The target is a glutaredoxin family protein from the Parcubacteria group: MASVVIYTSPTCHFCHMAKEFFAEHNVEYEERDVASNPEFAREVVERSGQMGVPVVFVTKNGGEEEMVVGFDEARLREVLNIQE

The starting binder is a nanobody: EVQLVESGGGLVQPGGSLRLSCAASGFTYSNYLSAWFRQAPGKEREGVSGIESGSGTTYYADSVKGRFTISSDNAKNTVYLQMNSLRPEDTAVYYCARLGFPVEKPLDEDYYPYWGKGTLVTVSS

Co-folded model of the target and the binder:
Amino acid sequence: MASVVIYTSPTCHFCHMAKEFFAEHNVEYEERDVASNPEFAREVVERSGQMGVPVVFVTKNGGEEEMVVGFDEARLREVLNIQE
Amino acid sequence: EVQLVESGGGLVQPGGSLRLSCAASGFTYSNYLSAWFRQAPGKEREGVSGIESGSGTTYYADSVKGRFTISSDNAKNTVYLQMNSLRPEDTAVYYCARLGFPVEKPLDEDYYPYWGKGTLVTVSS
Repeated sequence: MASVVIYTSPTCHFCHMAKEFFAEHNVEYEERDVASNPEFAREVVERSGQMGVPVVFVTKNGGEEEMVVGFDEARLREVLNIQE
Repeated sequence: EVQLVESGGGLVQPGGSLRLSCAASGFTYSNYLSAWFRQAPGKEREGVSGIESGSGTTYYADSVKGRFTISSDNAKNTVYLQMNSLRPEDTAVYYCARLGFPVEKPLDEDYYPYWGKGTLVTVSS
């Protein structure tokens, strides 16, 4: 079972779109709010190499990790094996 | 890579004014948070002022309210700190910092991964 972590902020429009996409496709995810947590704000920059949100990490059962910067729906469908 | 360059520091007499600039390069976010911090000799670094580029919302430490004004020029990717009615206790190295998103405590240095080198402001008679 893949695990999904998303870094978000409350005022981020694309973050809301990504979470709606996850809900629509029954994707369970862990949300890391960068606005209320200095650790997550620094962490997203360190892991992604860029300063924006959303950033999504998908970890497969074998431990391989894929990163999706922004709400890239086509890439998310590919990484999560979502056909439609 | 993000680079932040402070300028405008110098020596000024009490009651004087200075305008600090923080120019950014490699930073292309349409909504960003910029903040000024300062560190006086022998003291911890403290937040001074912040501004959200999208909303225009500003933040000030109590010690500078009414004397300092923060502003931004998005076309130049530059943030300014206008410092008026300067006092000897404003003497410090001033640093700018940035994020690509707003946060709950904009003057908490623990949020900021990118910092300028600092510019020295000395207020002395």

Residues are numbered sequentially along each chain, not by an antibody scheme. The site on the target comprises a helix face (Pro38, Ala41, Arg42, Val44, Val45 and Glu46) and loop residues Thr11, Val34 to Asn37, and Gln50 to Val53. The nanobody meets it mainly through its CDR3 loop, with help from CDR1 and framework Val2. All structures and outcomes here are computed estimates of the interface and its quality, untested by experiment. Each round alters the reference, meaning the best design so far.

What happens with leucine in place of Tyr29, in the binder's CDR1? Affinity is expected to stay about the same, so the reference stands. Tyrosine hydrogen-bonds to target Gln50 and the Met51 backbone and rests against Met51 and Gly52. Leucine keeps only the Met51 packing, which suggests that those hydrogen bonds add little.

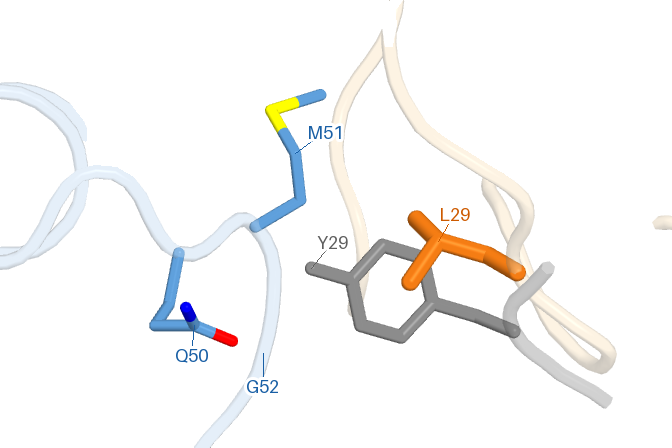
Leucine (orange) in place of binder Tyr29 (gray), with target Gln50, Met51 and Gly52 (blue). In every panel, a dashed line is a polar contact in that particular model; the text counts only contacts that most of the models share.

How does the binder fare with leucine in place of Phe101, in CDR3? This change is expected to reduce affinity sharply and is dropped. The phenyl ring lies in a hydrophobic patch formed by target Val34, Ala41, Val44, Met51, Gly52 and Val53. With leucine the binder cannot be placed reliably, perhaps because a smaller, branched side chain covers that patch poorly.

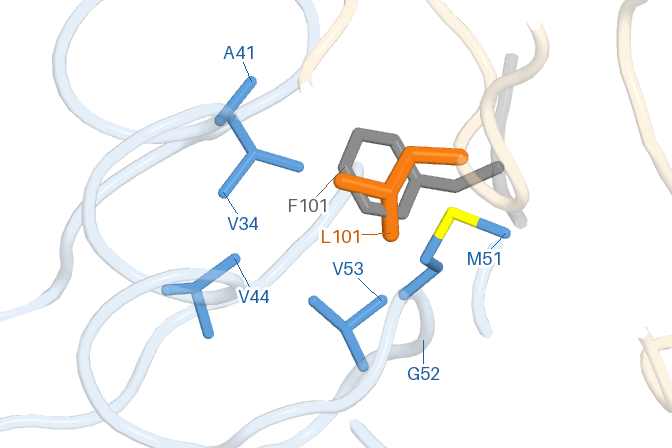
Leucine in place of binder Phe101, with target Val34, Ala41, Val44 and Met51 to Val53.

What follows from leucine in place of Val103 together with asparagine in place of Tyr111, both in CDR3? The pair is expected to reduce affinity greatly, and neither is kept. Val103 touches target Ala35, while Tyr111 hydrogen-bonds to the Ala35 backbone and lies against Ala35, Pro38 and Ala41. The variant has no dependable bound structure, and the loss cannot be assigned to either change alone.

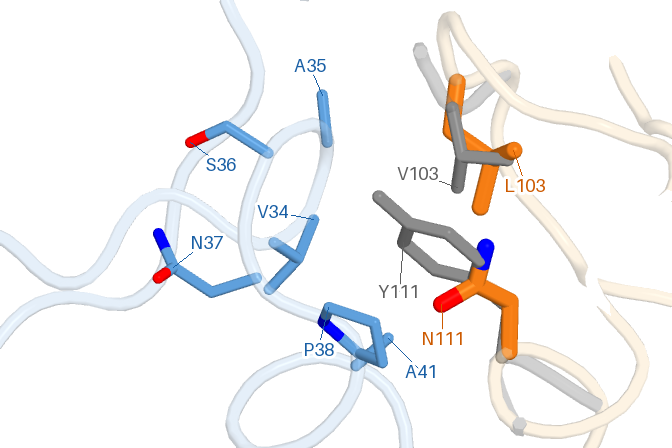
Leucine and asparagine in place of binder Val103 and Tyr111, overlaid on the earlier pose, with target Val34 to Pro38 and Ala41.

What about aspartate in place of Glu104 and histidine in place of Tyr114, also in CDR3? Together they are expected to enhance affinity, and this design becomes the reference. The shorter aspartate retains glutamate's charge, its backbone-to-backbone hydrogen bond with target Ala35, and its contact with Ala35 and Ser36. Histidine, a smaller ring than tyrosine, keeps target Met51 but gives up Val45. These contacts do not explain the gain, and neither change can be credited alone.

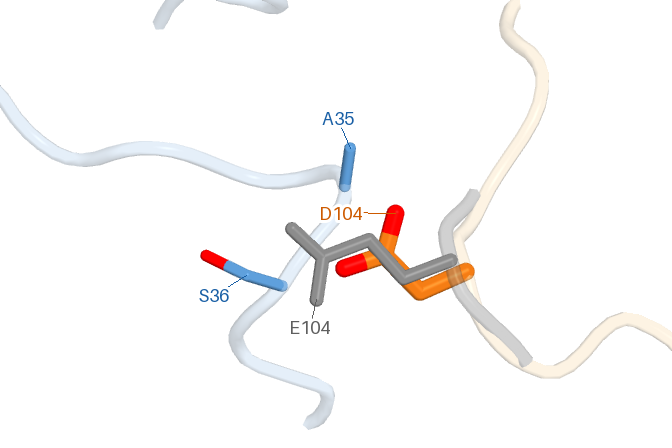
Aspartate in place of binder Glu104, with target Ala35 and Ser36.

Where does methionine in place of Phe101 leave the binder? It is expected to reduce affinity steeply, so phenylalanine stays. No trustworthy arrangement replaces the ring's fit among target Val34, Val44, Met51 and their neighbors. Methionine is nonpolar, as leucine is, so hydrophobicity alone seems insufficient without a broad, rigid ring.

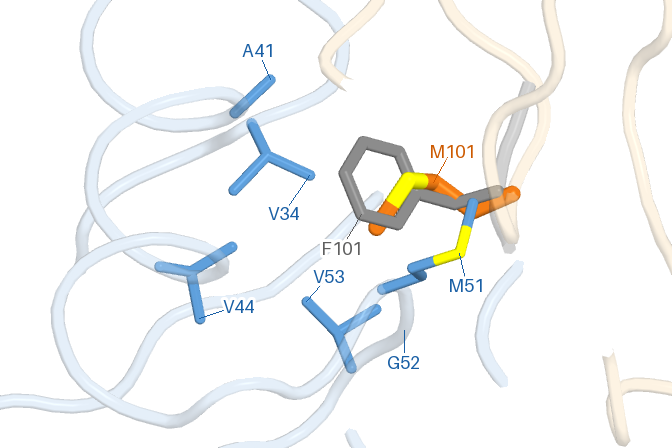
Methionine in place of binder Phe101, with target Val34, Ala41, Val44 and Met51 to Val53.

What does glutamine in place of the binder's Tyr111 do? The change is expected to reduce affinity by a wide margin and is discarded. Glutamine could in principle donate tyrosine's hydrogen bond to target Ala35, yet the binder's position becomes uncertain. The missing element may be a flat ring against target Pro38 and Ala41.

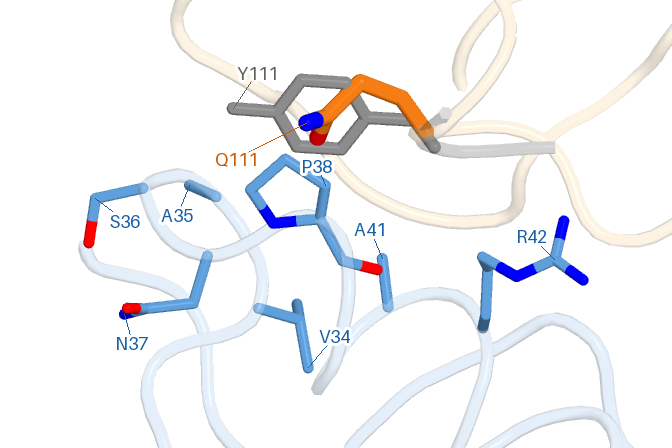
Glutamine in place of binder Tyr111, overlaid on the earlier pose, with target Val34 to Pro38, Ala41 and Arg42.

How does glycine in place of the binder's Asp104 turn out? It is expected to reduce affinity severely, and aspartate remains. Aspartate pairs its backbone with target Ala35 and touches Ser36, whereas glycine yields no convincing complex. Glycine has the backbone groups for that bond, so added flexibility or lost side-chain packing may be responsible.

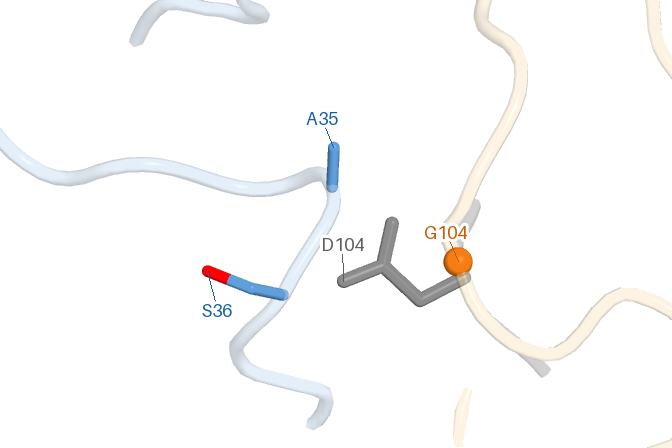
Glycine in place of binder Asp104, with target Ala35 and Ser36.

What comes of valine in place of the binder's Tyr111? Valine is expected to reduce affinity greatly and is set aside. The model cannot dock this variant with confidence. A short, branched side chain cannot supply tyrosine's hydrogen bond to target Ala35 and probably covers less of Pro38 and Ala41.

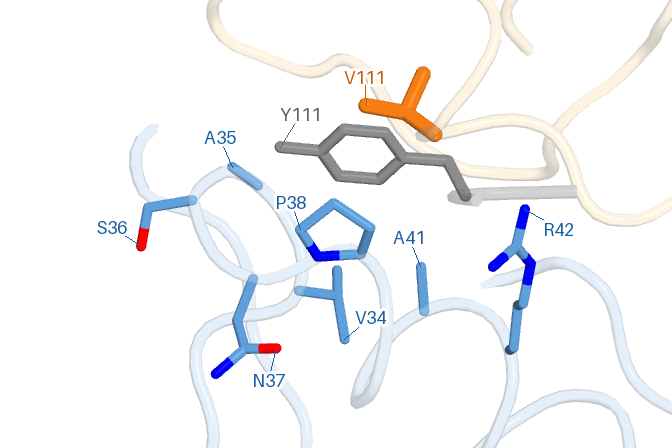
Valine in place of binder Tyr111, with target Val34 to Pro38, Ala41 and Arg42.

What is the effect of aspartate in place of Gly100, in CDR3? This round is expected to reduce affinity sharply, leaving the reference as it was. Glycine makes a backbone-to-backbone hydrogen bond with target Met51, while aspartate only rests against that residue. A side chain here plausibly keeps the two backbones from pairing.

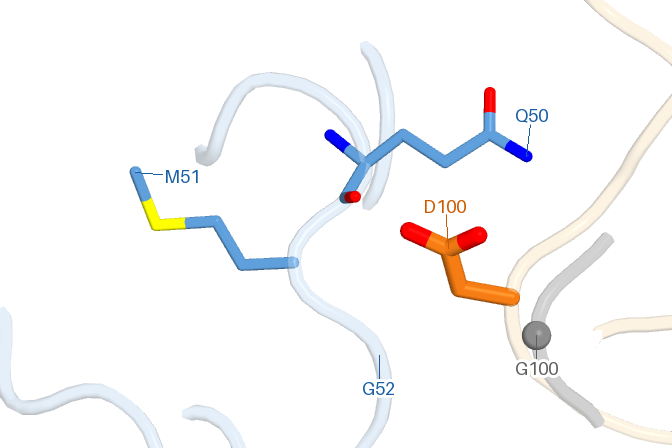
Aspartate in place of binder Gly100, with target Gln50, Met51 and Gly52.

How does the binder respond to proline in place of Tyr111? The change is expected to reduce affinity drastically and is not kept. Tyrosine's contacts with target Ala35, Pro38 and Ala41 give way to an unreliable placement. Like the earlier replacements here, proline lacks an aromatic ring, and it may also distort the loop.

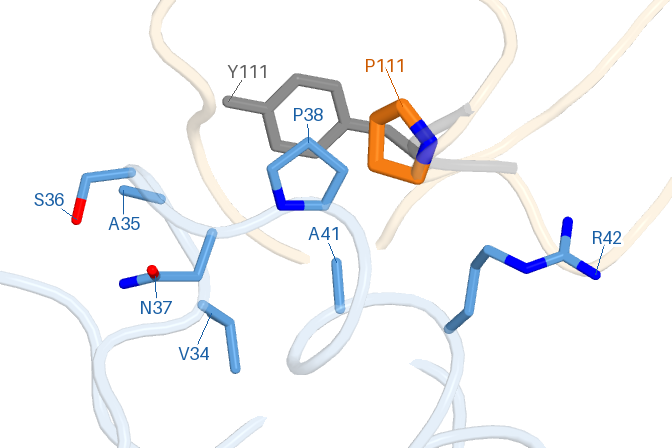
Proline in place of binder Tyr111, overlaid on the earlier pose, with target Val34 to Pro38, Ala41 and Arg42.

What happens with alanine in place of Asp108, in CDR3? Predicted affinity is essentially unchanged, and the reference keeps aspartate. That residue only grazes target Pro38, and alanine makes no consistent contact, so the position appears peripheral.

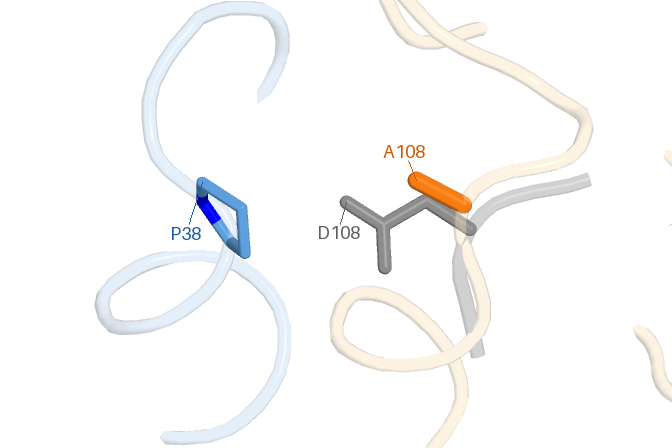
Alanine in place of binder Asp108, with target Pro38.

What results when the binder has tryptophan in place of Phe101 and phenylalanine in place of Tyr111? The combination is expected to reduce affinity and is dropped. Tryptophan keeps most of the hydrophobic patch and adds a hydrogen bond to the target's Val34 backbone, but loses Val53. Phe111, lacking a hydroxyl, forfeits the bond to target Ala35 and lies along Ala35 to Pro38, no longer reaching Ala41. Elsewhere, binder Pro113 gains target Met51, and binder Asp104 stops packing against Ala35. The setback is milder than with nonaromatic replacements, suggesting that rings help preserve the fit, though the two changes cannot be judged separately.

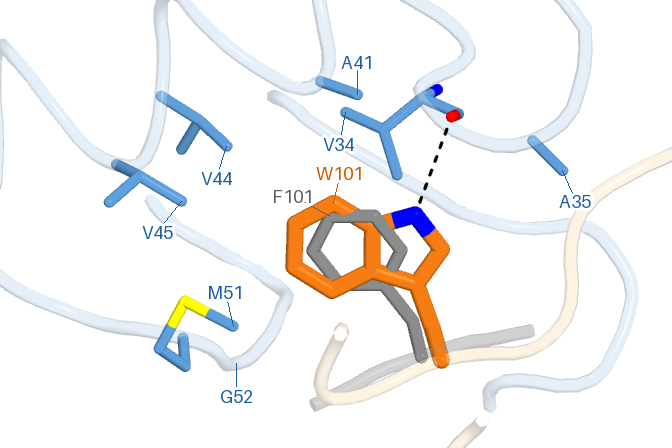
Tryptophan in place of binder Phe101, with target residues including Val34, Ala41, Val44 and Met51.

What about phenylalanine in place of the binder's Gly100? It is expected to reduce affinity, so glycine stays. The backbone bond to target Met51 disappears, and the new ring meets target Gln50, as do binder Val2 and His114. Binder Phe27 and Phe101 lose Met51, Phe101 picks up target Val45, and binder Tyr29 loses its hydrogen bond to Gln50. As with aspartate, a side chain seems to obstruct the close approach to Met51, although the new contacts may partly compensate.

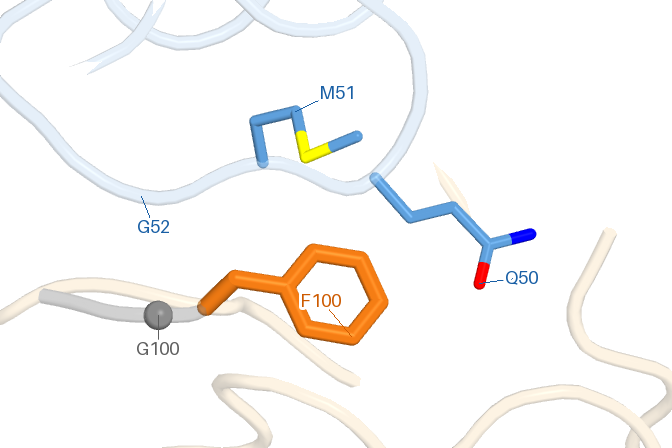
Phenylalanine in place of binder Gly100, with target Gln50, Met51 and Gly52.

How do tyrosine in place of Asp104 and glutamate in place of Asp110 fare in CDR3? Jointly they are expected to reduce affinity, and neither is carried forward. Tyrosine preserves the backbone bond to target Ala35 and the packing with Ala35 and Ser36. Glutamate still touches target Pro38 and adds a hydrogen bond from its own backbone to target Arg42. The contacts offer no clear reason for the decline.

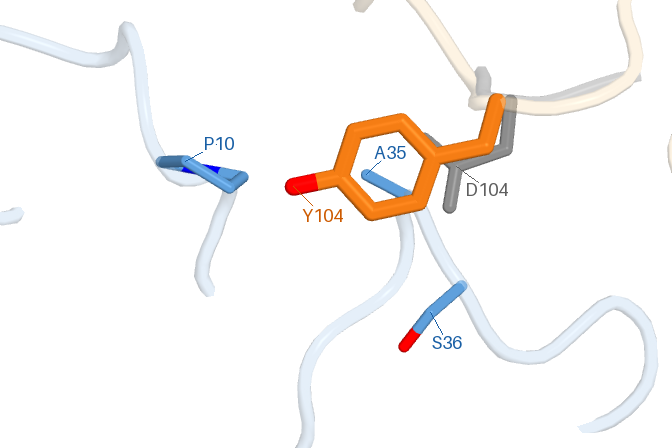
Tyrosine in place of binder Asp104, with target Pro10, Ala35 and Ser36.

What does tyrosine in place of Pro113 do in CDR3? This change is expected to enhance affinity and joins the reference. Proline touches only target Val45, whereas the larger tyrosine extends along the helix to Glu46 as well. Binder Arg98 now meets target Met51, and binder His114 reaches Val45. The gain may come from wider coverage of the helix, from releasing proline's backbone constraint, or from both.

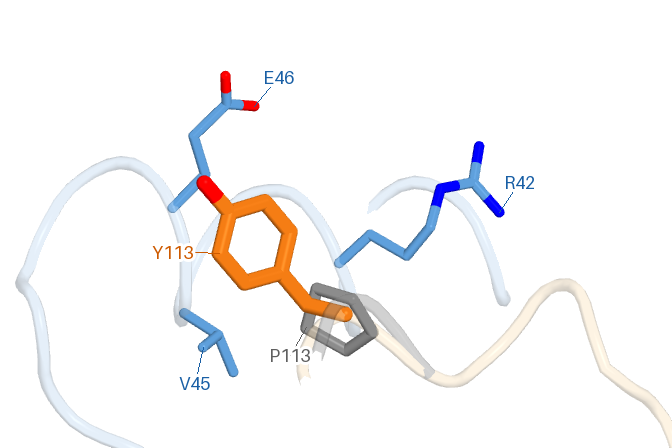
Tyrosine in place of binder Pro113, with target Arg42, Val45 and Glu46.

What follows from proline in place of the binder's Asp104? Proline is expected to reduce affinity severely and is rejected. Aspartate's backbone pairing with target Ala35 and contact with Ser36 give way to a complex too uncertain to interpret. Proline has no amide hydrogen and restricts the backbone, either of which could upset that pairing.

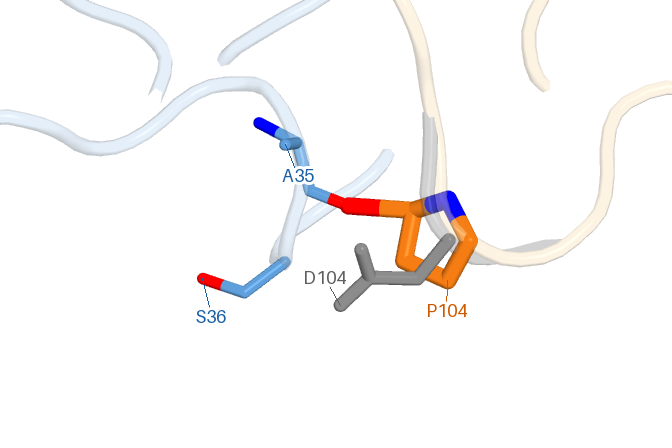
Proline in place of binder Asp104, with target Ala35 and Ser36.

The best design overall has aspartate in place of Glu104, tyrosine in place of Pro113 and histidine in place of Tyr114: EVQLVESGGGLVQPGGSLRLSCAASGFTYSNYLSAWFRQAPGKEREGVSGIESGSGTTYYADSVKGRFTISSDNAKNTVYLQMNSLRPEDTAVYYCARLGFPVDKPLDEDYYYHWGKGTLVTVSS

Together these changes are expected to enhance affinity greatly over the start, although the modelled interface carries only moderate confidence.

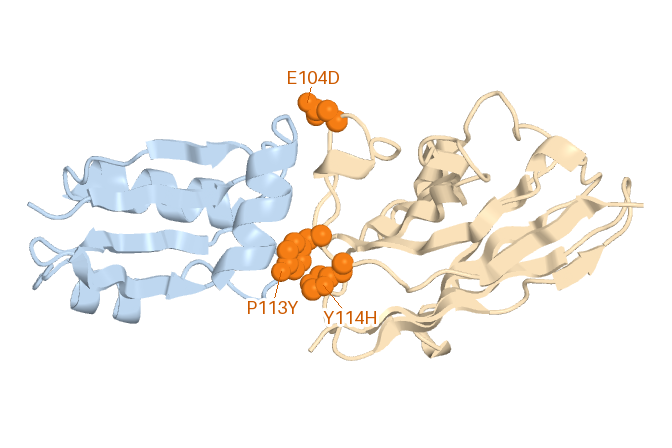
The whole final complex, with the target pale blue, the binder pale orange, and binder Asp104, Tyr113 and His114 as orange spheres.

Against this target, the predictions favor aromatic rings on the nonpolar surface and backbone hydrogen bonds to the flanking loops. Binder position 101 does best with phenylalanine in the patch around target Val34, Val44 and Met51, and position 111 with tyrosine, which both covers target Pro38 and bonds to Ala35. Glycine is favored at binder position 100 for backbone pairing with target Met51. At 104, aspartate sustains the pairing with target Ala35, though its advantage over glutamate appears only alongside binder His114. Tyrosine at 113 extends the interface over target Val45 and Glu46, while binder positions 29 and 108 tolerate the replacements tried. The predictions argue against giving the binder nonaromatic residues at 101 or 111, a side chain at 100, or glycine or proline at 104.